Interviewer: The target is a DUF721 domain-containing protein from Bacteroidota, with this sequence: MRRNKTITLGEALSDLIREYRLGPGLKEATVIGIWESIAGKVITARTKKTYLKDGVLHIYLTSSVVRNELMMLRESLKAQINSRAGEEVIREIMLH

The starting nanobody, numbered sequentially along its chain, is: QVQLQESGGGLVQAGGSLRLSCAASGRTDDVYKMGWFRQAPGTEREFVAAIYVDFGISYYADSVKGRFTISIDKAKNTVYLQMNSLKPEDTAVYYCAARVLTASGDAKEYWGQGTQVTVSS

A model of the two together, with the target as the first chain:
């Protein structure tokens, strides 16, 4: 990956996270934050809880409509989360 | 509760392009997906393209992949359909649709009145 001469604060923070691998709790919070940013408030309002375990992002939803929609999008959402994180932080999304 | 207004339809020759717009108004806060459908006379309404408002993920019917592009301007609550390389079989009334999540977590669909696209050979 090539960089411009000048990097933003966001880019610097992303590089630091990648370089100094976070502990489990901070990694989880980072992944959940990315997920909520991508999902937006409509989907987040229908989420009971979310946690990361063994590379699997577990998402508990209150709407079967939302769960069915997300089931179809799992690979795209996984790619978006990992891309935003700058590394593979999850290997799978599990919907409940 | 959600009103959808399509625009941009018209007559175009085969190989040409059109851009459809669909402006959403009313209670748009819980719209999670918007899309386009079309119906030619004597046929069933056919899916064309959809986009998830917040995810930015879009998907298309096979018959339009590579030719049509859906996009959204969230600030204007407006979805667009860029239609390139138009064919006579694309002739139809194009309908905008929005899917809204209810408080109970069910989905409700809202539809526009449609805009005519006619592609002449």
């Amino acid at each position: 990956m090539r960089r411009n001469k000048t990097i933003t604060l966001g880019e610097a923070l992303s590089d630091l996270i990648r370089e100094y691998r976070l502990g489990p709790g901070l990694k989880e919070a980072t992944v959940i934050g990315i997920w909520e940013s991508i999902a937006g408030k409509v989907i987040t309002a229908r989420t009971k809880k979310t946690y990361l375990k063994d590379g699997v992002l577990h998402i508990y939803l209150t709407s079967s409509v939302v769960r069915n929609e997300l089931m179809m999008l799992r690979e795209s959402l996984k790619a978006q989360i990992n891309s935003r994180a700058g590394e593979e932080v999850i290997r799978e999304i599990m919907l409940h | 509760q959600v009103q959808l207004q399509e625009s941009g339809g018209g007559l175009v020759q085969a190989g040409g392009s059109l851009r459809l717009s669909c402006a959403a108004s009313g209670r748009t806060d819980d719209v999670y997906k918007m899309g386009w459908f079309r119906q030619a006379p004597g046929t069933e309404r056919e899916f064309v393209a959809a986009i998830y408002v917040d995810f930015g993920i879009s998907y298309y019917a096979d018959s339009v992949k590579g030719r049509f592009t859906i996009s959204i301007d969230k600030a204007k609550n407006t979805v667009y359909l860029q239609m390139n390389s138009l064919k006579p079989e694309d002739t139809a009334v194009y309908y905008c649709a929005a899917r809204v999540l209810t408080a109970s977590g069910d989905a409700k669909e809202y539809w526009g009145q449609g805009t005519q696209v006619t592609v002449s050979s």

Designer: All structures and binding effects here are computed rather than measured, so they may be mistaken.

Interviewer: The first mutant is Y32E, in CDR1. The tyrosine lies against target E69 and hydrogen-bonds to it. What happens?

Designer: It is predicted to destabilize the complex severely. No reliable binding pose emerges, plausibly because a ring is lost and a negative charge arrives beside the target's glutamate.

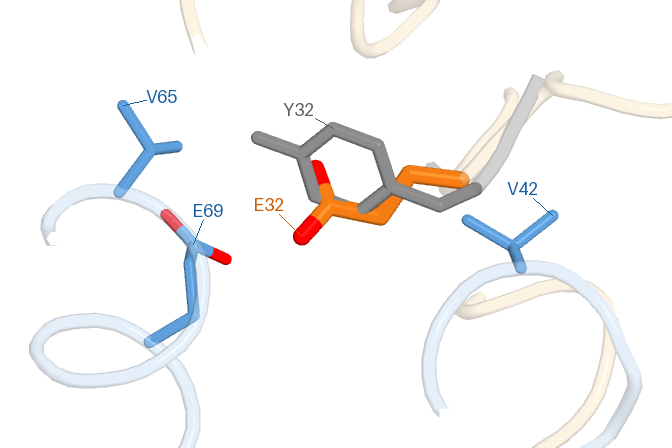
Y32E with target V42, V65 and E69; close-ups show the old side chain in gray, the new one in orange and target residues in blue. In every panel, a dashed line is a polar contact in that particular model; the discussion ignores those that don't recur across predictions.

Interviewer: What about A107I in CDR3, where the alanine rests on target V65?

Designer: The prediction is a less stable complex. Isoleucine still touches V65, and binder Y32 reaches target V66, but binder Y52 and L101 lose their packing with target E69 and V65, respectively. The extra bulk may disturb its neighbors.

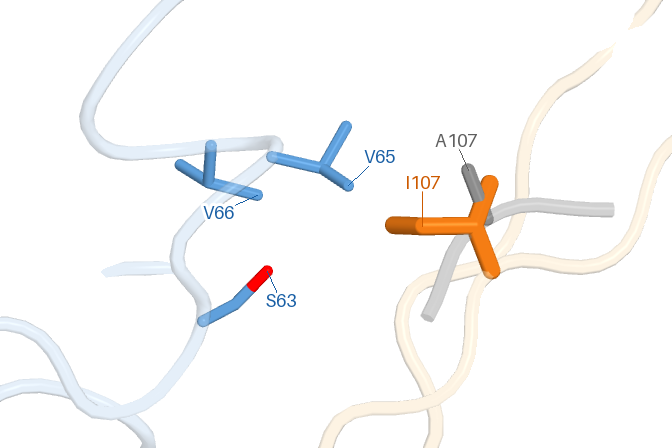
A107I with target S63, V65 and V66.

Interviewer: Next, F55I comes with E109D. In CDR2, F55 contacts target W35, I38, A39, I43, L70, L73 and L77, with a backbone hydrogen bond to Q80. E109, in CDR3, has no lasting target contact.

Designer: Together they are predicted to stabilize the complex, and this becomes the running best. I55 touches only target I38, A39, I43 and L77, D109 makes no steady contact, and binder L101 leaves target V65. A compact side chain may fit this hydrophobic patch more comfortably, but neither mutation is tested alone, so I can't divide the credit.

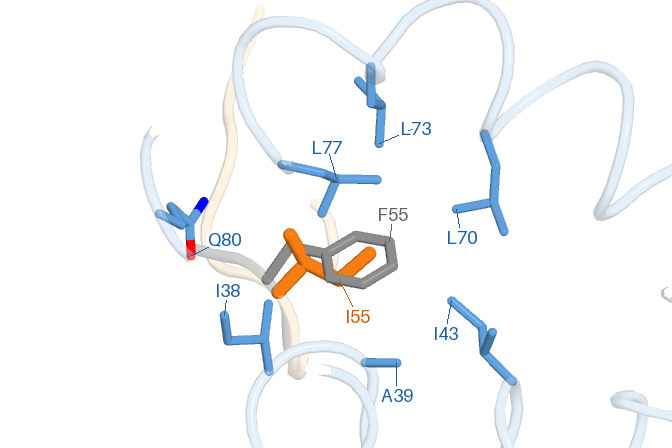
F55I with target I38, A39, I43, L70, L73, L77 and Q80.

Interviewer: And G105D in CDR3? The glycine's backbone hydrogen-bonds to target S63.

Designer: Predicted stability is about the same, so glycine stays. The aspartate touches S63 and forms a salt bridge with target R46, while binder L101 regains target V65. However, binder L101 and T102 lose their backbone hydrogen bonds to R46. The gains and losses seem to cancel.

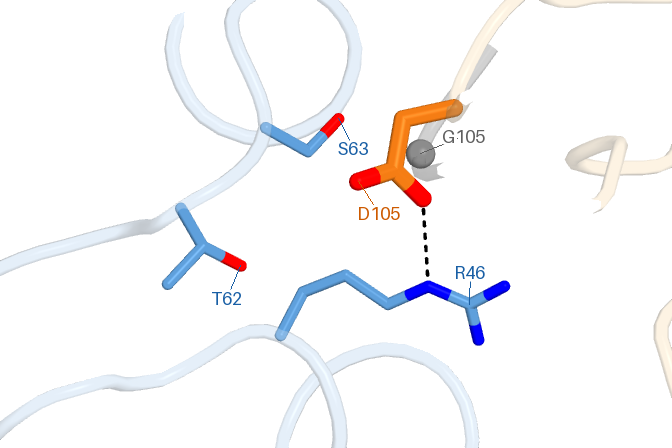
G105D with target R46, T62 and S63.

Interviewer: How does A107E fare, replacing the alanine against target V65?

Designer: It is expected to destabilize the complex greatly. Glutamate keeps the V65 contact but comes close to target E69. Repulsion between the like charges probably adds to the cost of a larger side chain.

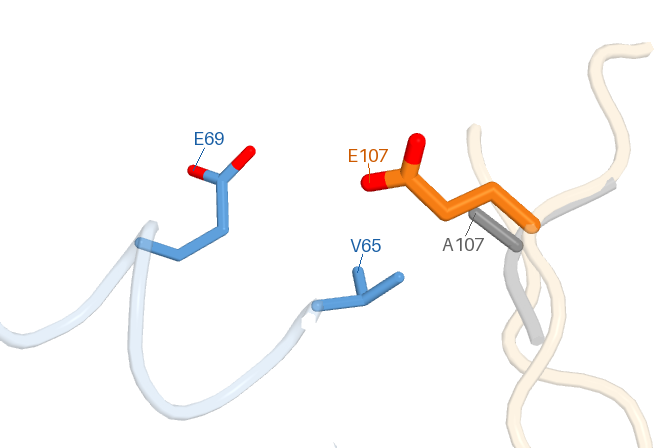
A107E with target V65 and E69.

Interviewer: In CDR2, Y52 hydrogen-bonds to target E69 and lies against both E69 and L73. What does Y52D do?

Designer: A large destabilization is predicted. The ring's contacts disappear and the aspartate sits near E69, likely repelling it. Binder Y59 picks up target L73, which apparently cannot compensate.

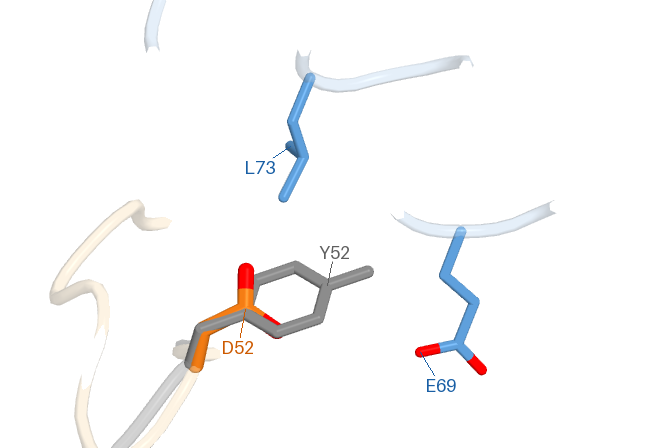
Y52D with target E69 and L73.

Interviewer: Then K108Y, at a CDR3 lysine that makes no steady contact with the target?

Designer: This mutation is predicted to stabilize the complex and joins F55I and E109D in the running best. The tyrosine has no steady target contact either, so the contacts don't explain the gain. An effect on the loop's shape is only a guess.

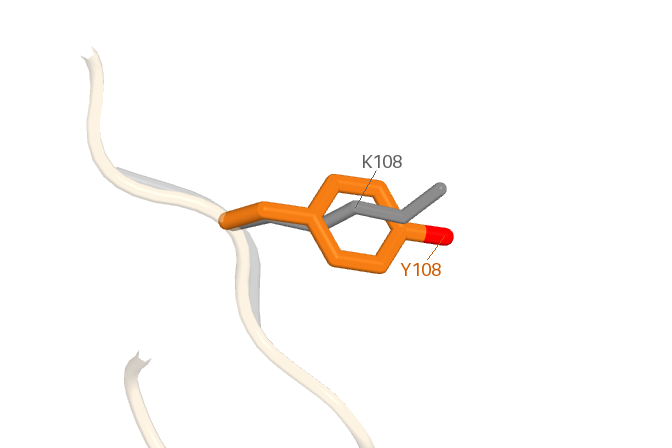
K108Y, with no target residue close enough to be drawn.

Interviewer: In the running best, D30 in CDR1 only grazes target V42. What comes of D30W?

Designer: The computed stability hardly moves, and aspartate is retained. Tryptophan settles against target V42 and A45, and binder D29 forms a salt bridge with target K41, but binder L101 loses its backbone hydrogen bond to target R46. There seems to be room for a large ring here, without a net benefit.

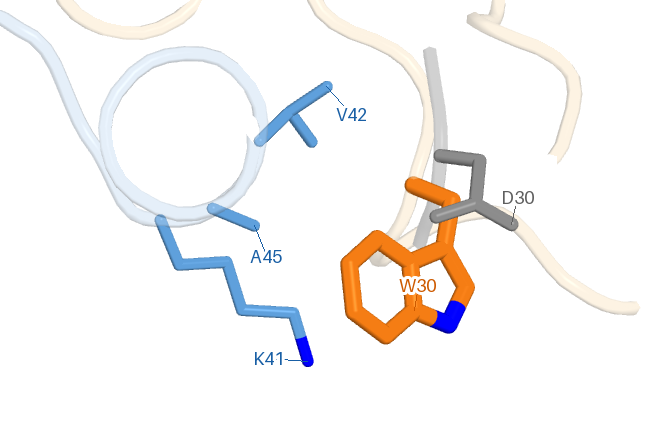
D30W with target K41, V42 and A45.

Interviewer: Now Y32L. At this stage the tyrosine touches target V42, V66 and E69, and still hydrogen-bonds to E69.

Designer: Leucine is predicted to stabilize the complex, so it enters the running best. It nestles against target I43 and E69. Binder K33 gains packing with E69, while binder L101 loses target V66. The tyrosine's hydrogen bond is evidently dispensable, and a flexible hydrophobic side chain that reaches I43 may suit this spot better.

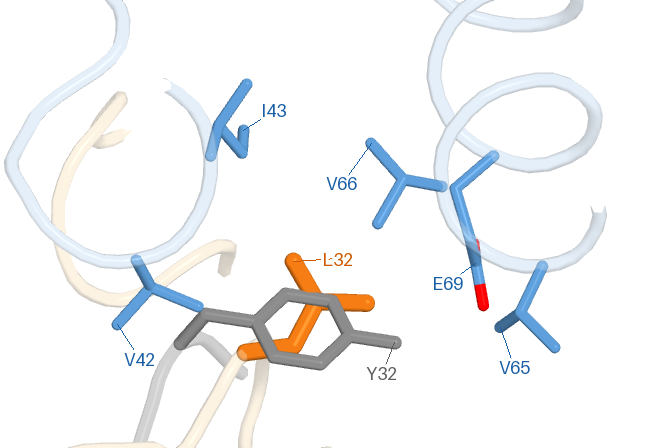
Y32L with target V42, I43, V65, V66 and E69.

Interviewer: What if L32Y is combined with L101D? L32 touches target I43 and E69, and L101, in CDR3, lies against target V42 and R46.

Designer: The pair is predicted to be strongly destabilizing, leaving no dependable pose. Restoring Y32 simply recreates the previous running best, which does have a defined pose, so L101D is the likely cause. Aspartate could in principle pair with R46, but this position seems to need nonpolar contact with V42 and the arginine's stem.

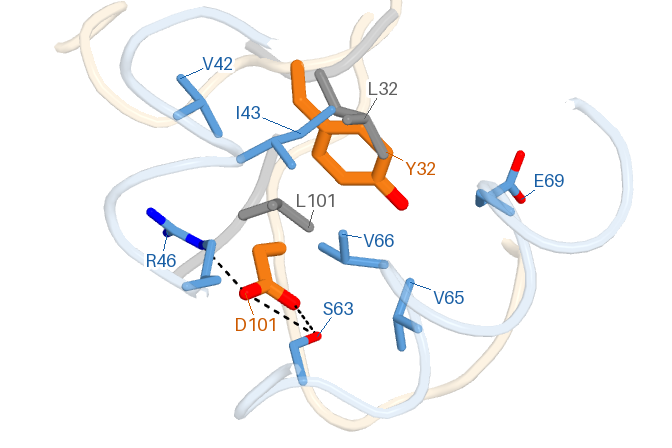
L101D and L32Y with target V42, I43, R46, S63, V65, V66 and E69.

Interviewer: Next is Y52R, replacing the ring that touches target E69 and L73 and hydrogen-bonds to E69.

Designer: The modelled complex is greatly destabilized. The arginine contacts target I43 instead of pairing with E69, and binder R99 loses its own salt bridge to E69. With both charges faring badly, the ring's packing looks like the important feature. Binder K33 and R99 already pair with E69 in the running best, so another positive charge may just crowd them.

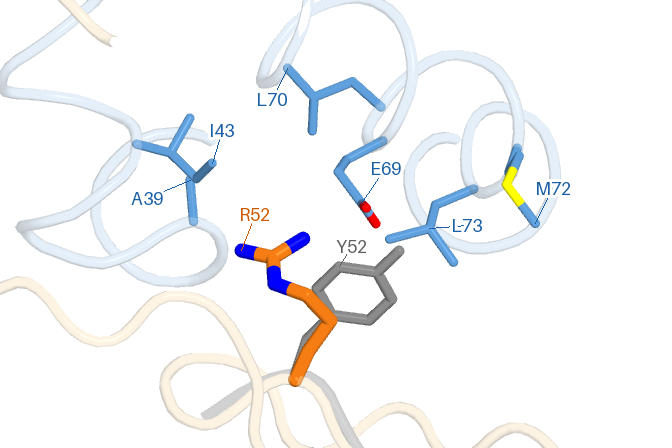
Y52R with target A39, I43, E69, L70, M72 and L73.

Interviewer: What about I55E, where isoleucine sits among target I38, A39, I43 and L77?

Designer: It is predicted to destabilize the complex sharply, and no convincing pose remains. Phenylalanine and isoleucine both fit this nonpolar patch, whereas glutamate would presumably have to shed water with no charged partner in return.

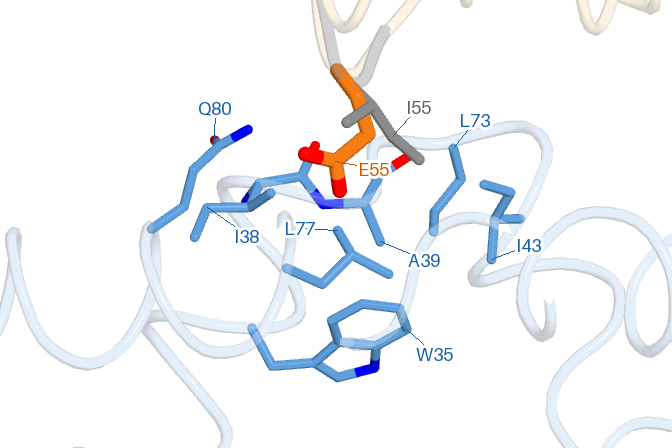
I55E, laid onto the earlier design's pose, with target W35, I38, A39, I43, L73, L77 and Q80.

Interviewer: And L32T, changing the leucine against target I43 and E69?

Designer: The predicted loss of stability is large, with the binding pose left uncertain. Threonine is uncharged, so repulsion cannot account for every loss at this position. Leucine and tyrosine both offer a sizable nonpolar surface, which threonine and glutamate lack, and that is probably what the site requires.

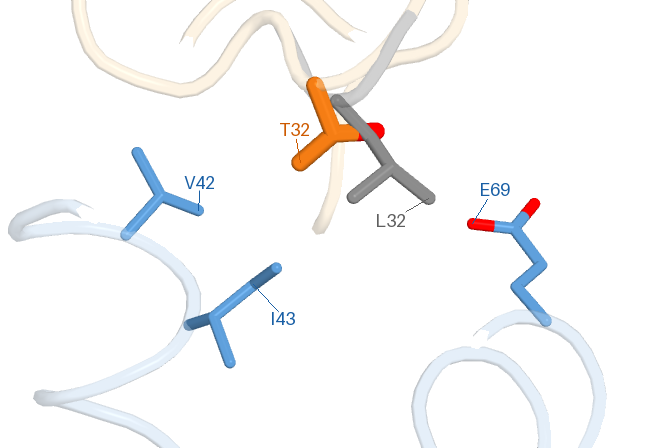
L32T with target V42, I43 and E69.

Interviewer: A107I returns, now on a running best that includes Y32L, F55I, K108Y and E109D. The alanine still touches target V65.

Designer: Once more it is predicted to destabilize the complex. Isoleucine keeps V65 without adding a partner, and binder K33 loses its packing with target E69. The same outcome in both backgrounds suggests that space here is limited.

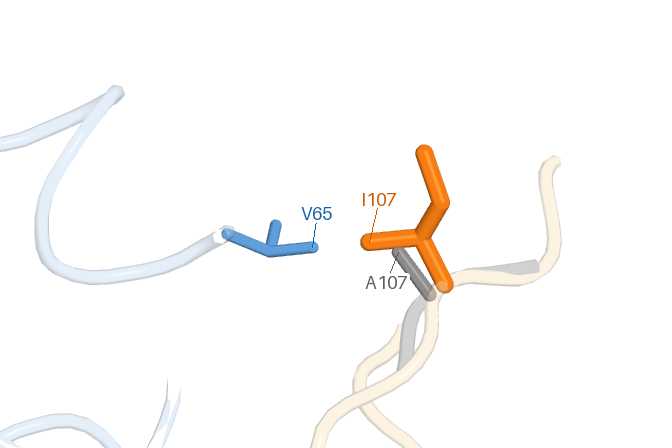
A107I with target V65.

Interviewer: What does G105Y do to the glycine whose backbone bonds to target S63?

Designer: It destabilizes the predicted complex. Tyrosine preserves that bond and touches target T62 and S63, and binder L101 gains target V65 and V66. Yet binder T102 loses its backbone hydrogen bond to target R46, as it does with G105D. A side chain here may shift the loop, a cost that aspartate perhaps offsets with its salt bridge and tyrosine cannot.

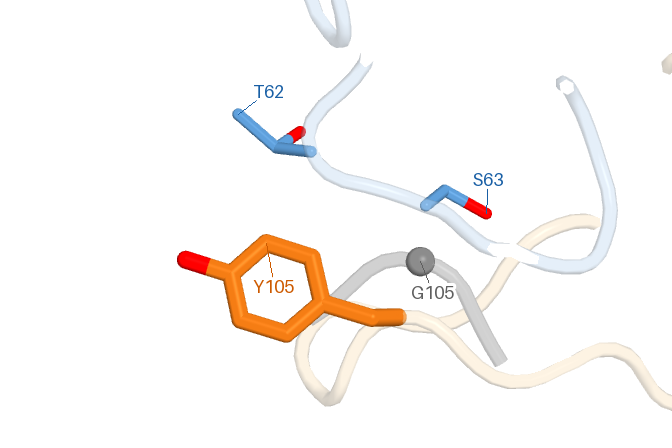
G105Y with target T62 and S63.

Interviewer: Consider Y52F. The tyrosine's ring lies against target E69 and L73, and its hydroxyl bonds to E69.

Designer: The complex is predicted to be about equally stable, so tyrosine stays. Phenylalanine keeps the packing but lacks the hydrogen bond. Binder Y59 also reaches target M72, and binder L101 reaches target V66. Set beside Y52D and Y52R, this suggests the ring matters much more than the hydroxyl.

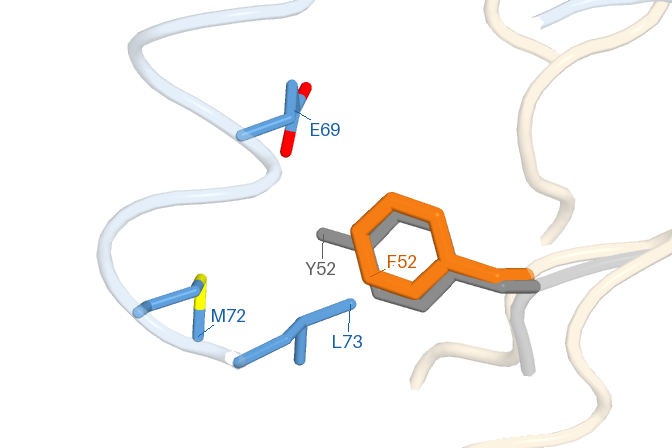
Y52F with target E69, M72 and L73.

Interviewer: And I57L in CDR2, where isoleucine contacts target L73, S76 and L77?

Designer: There is no appreciable predicted change, and the mutation is not carried forward. Leucine holds L73 and S76 but loses L77. This stretch of helix seems to accept either hydrophobic shape.

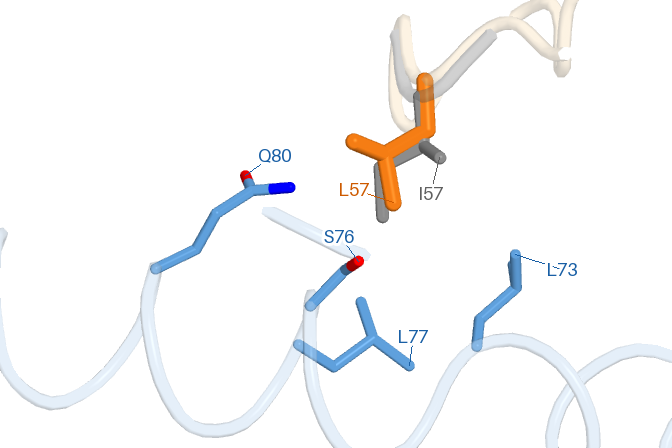
I57L with target L73, S76, L77 and Q80.

Interviewer: Which design is best overall?

Designer: The one carrying Y32L, F55I, K108Y and E109D. It is predicted to form a far more stable complex than the starting nanobody, with a confidently modelled interface. Its sequence is: QVQLQESGGGLVQAGGSLRLSCAASGRTDDVLKMGWFRQAPGTEREFVAAIYVDIGISYYADSVKGRFTISIDKAKNTVYLQMNSLKPEDTAVYYCAARVLTASGDAYDYWGQGTQVTVSS

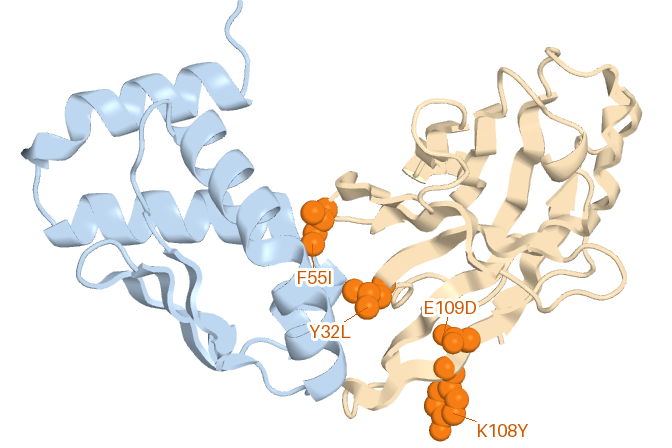
The whole final complex, with the target in pale blue, the binder in pale orange and the side chains that differ from the start as orange spheres.

Interviewer: What does this target want from a binder?

Designer: The predictions favor nonpolar side chains fitted to its largely helical surface. On the binder, that means isoleucine at 55 against target I38, A39, I43 and L77, leucine at 32 reaching target I43, and leucine at 101 against target V42 and R46. Position 52 favors an aromatic ring over target E69 and L73, while 57 takes isoleucine or leucine. Small residues suit 105 and 107. Tyrosine at 108 is also favored, for reasons the contacts leave open.

Around this packing, the modelled interface has binder K33 and R99 forming salt bridges with target E69, and binder D30 forming one with target R46. The backbones of binder T102 and G105 hydrogen-bond to target R46 and S63, respectively, and binder D54 bonds to the backbone of target K41.

The predictions disfavor acidic residues near target E69, at binder positions 32, 52 and 107, and on the hydrophobic contacts at 55 and 101. They also argue against arginine at 52, a small polar residue at 32, and bulk at 105 or 107, where a larger side chain tends to cost contacts elsewhere.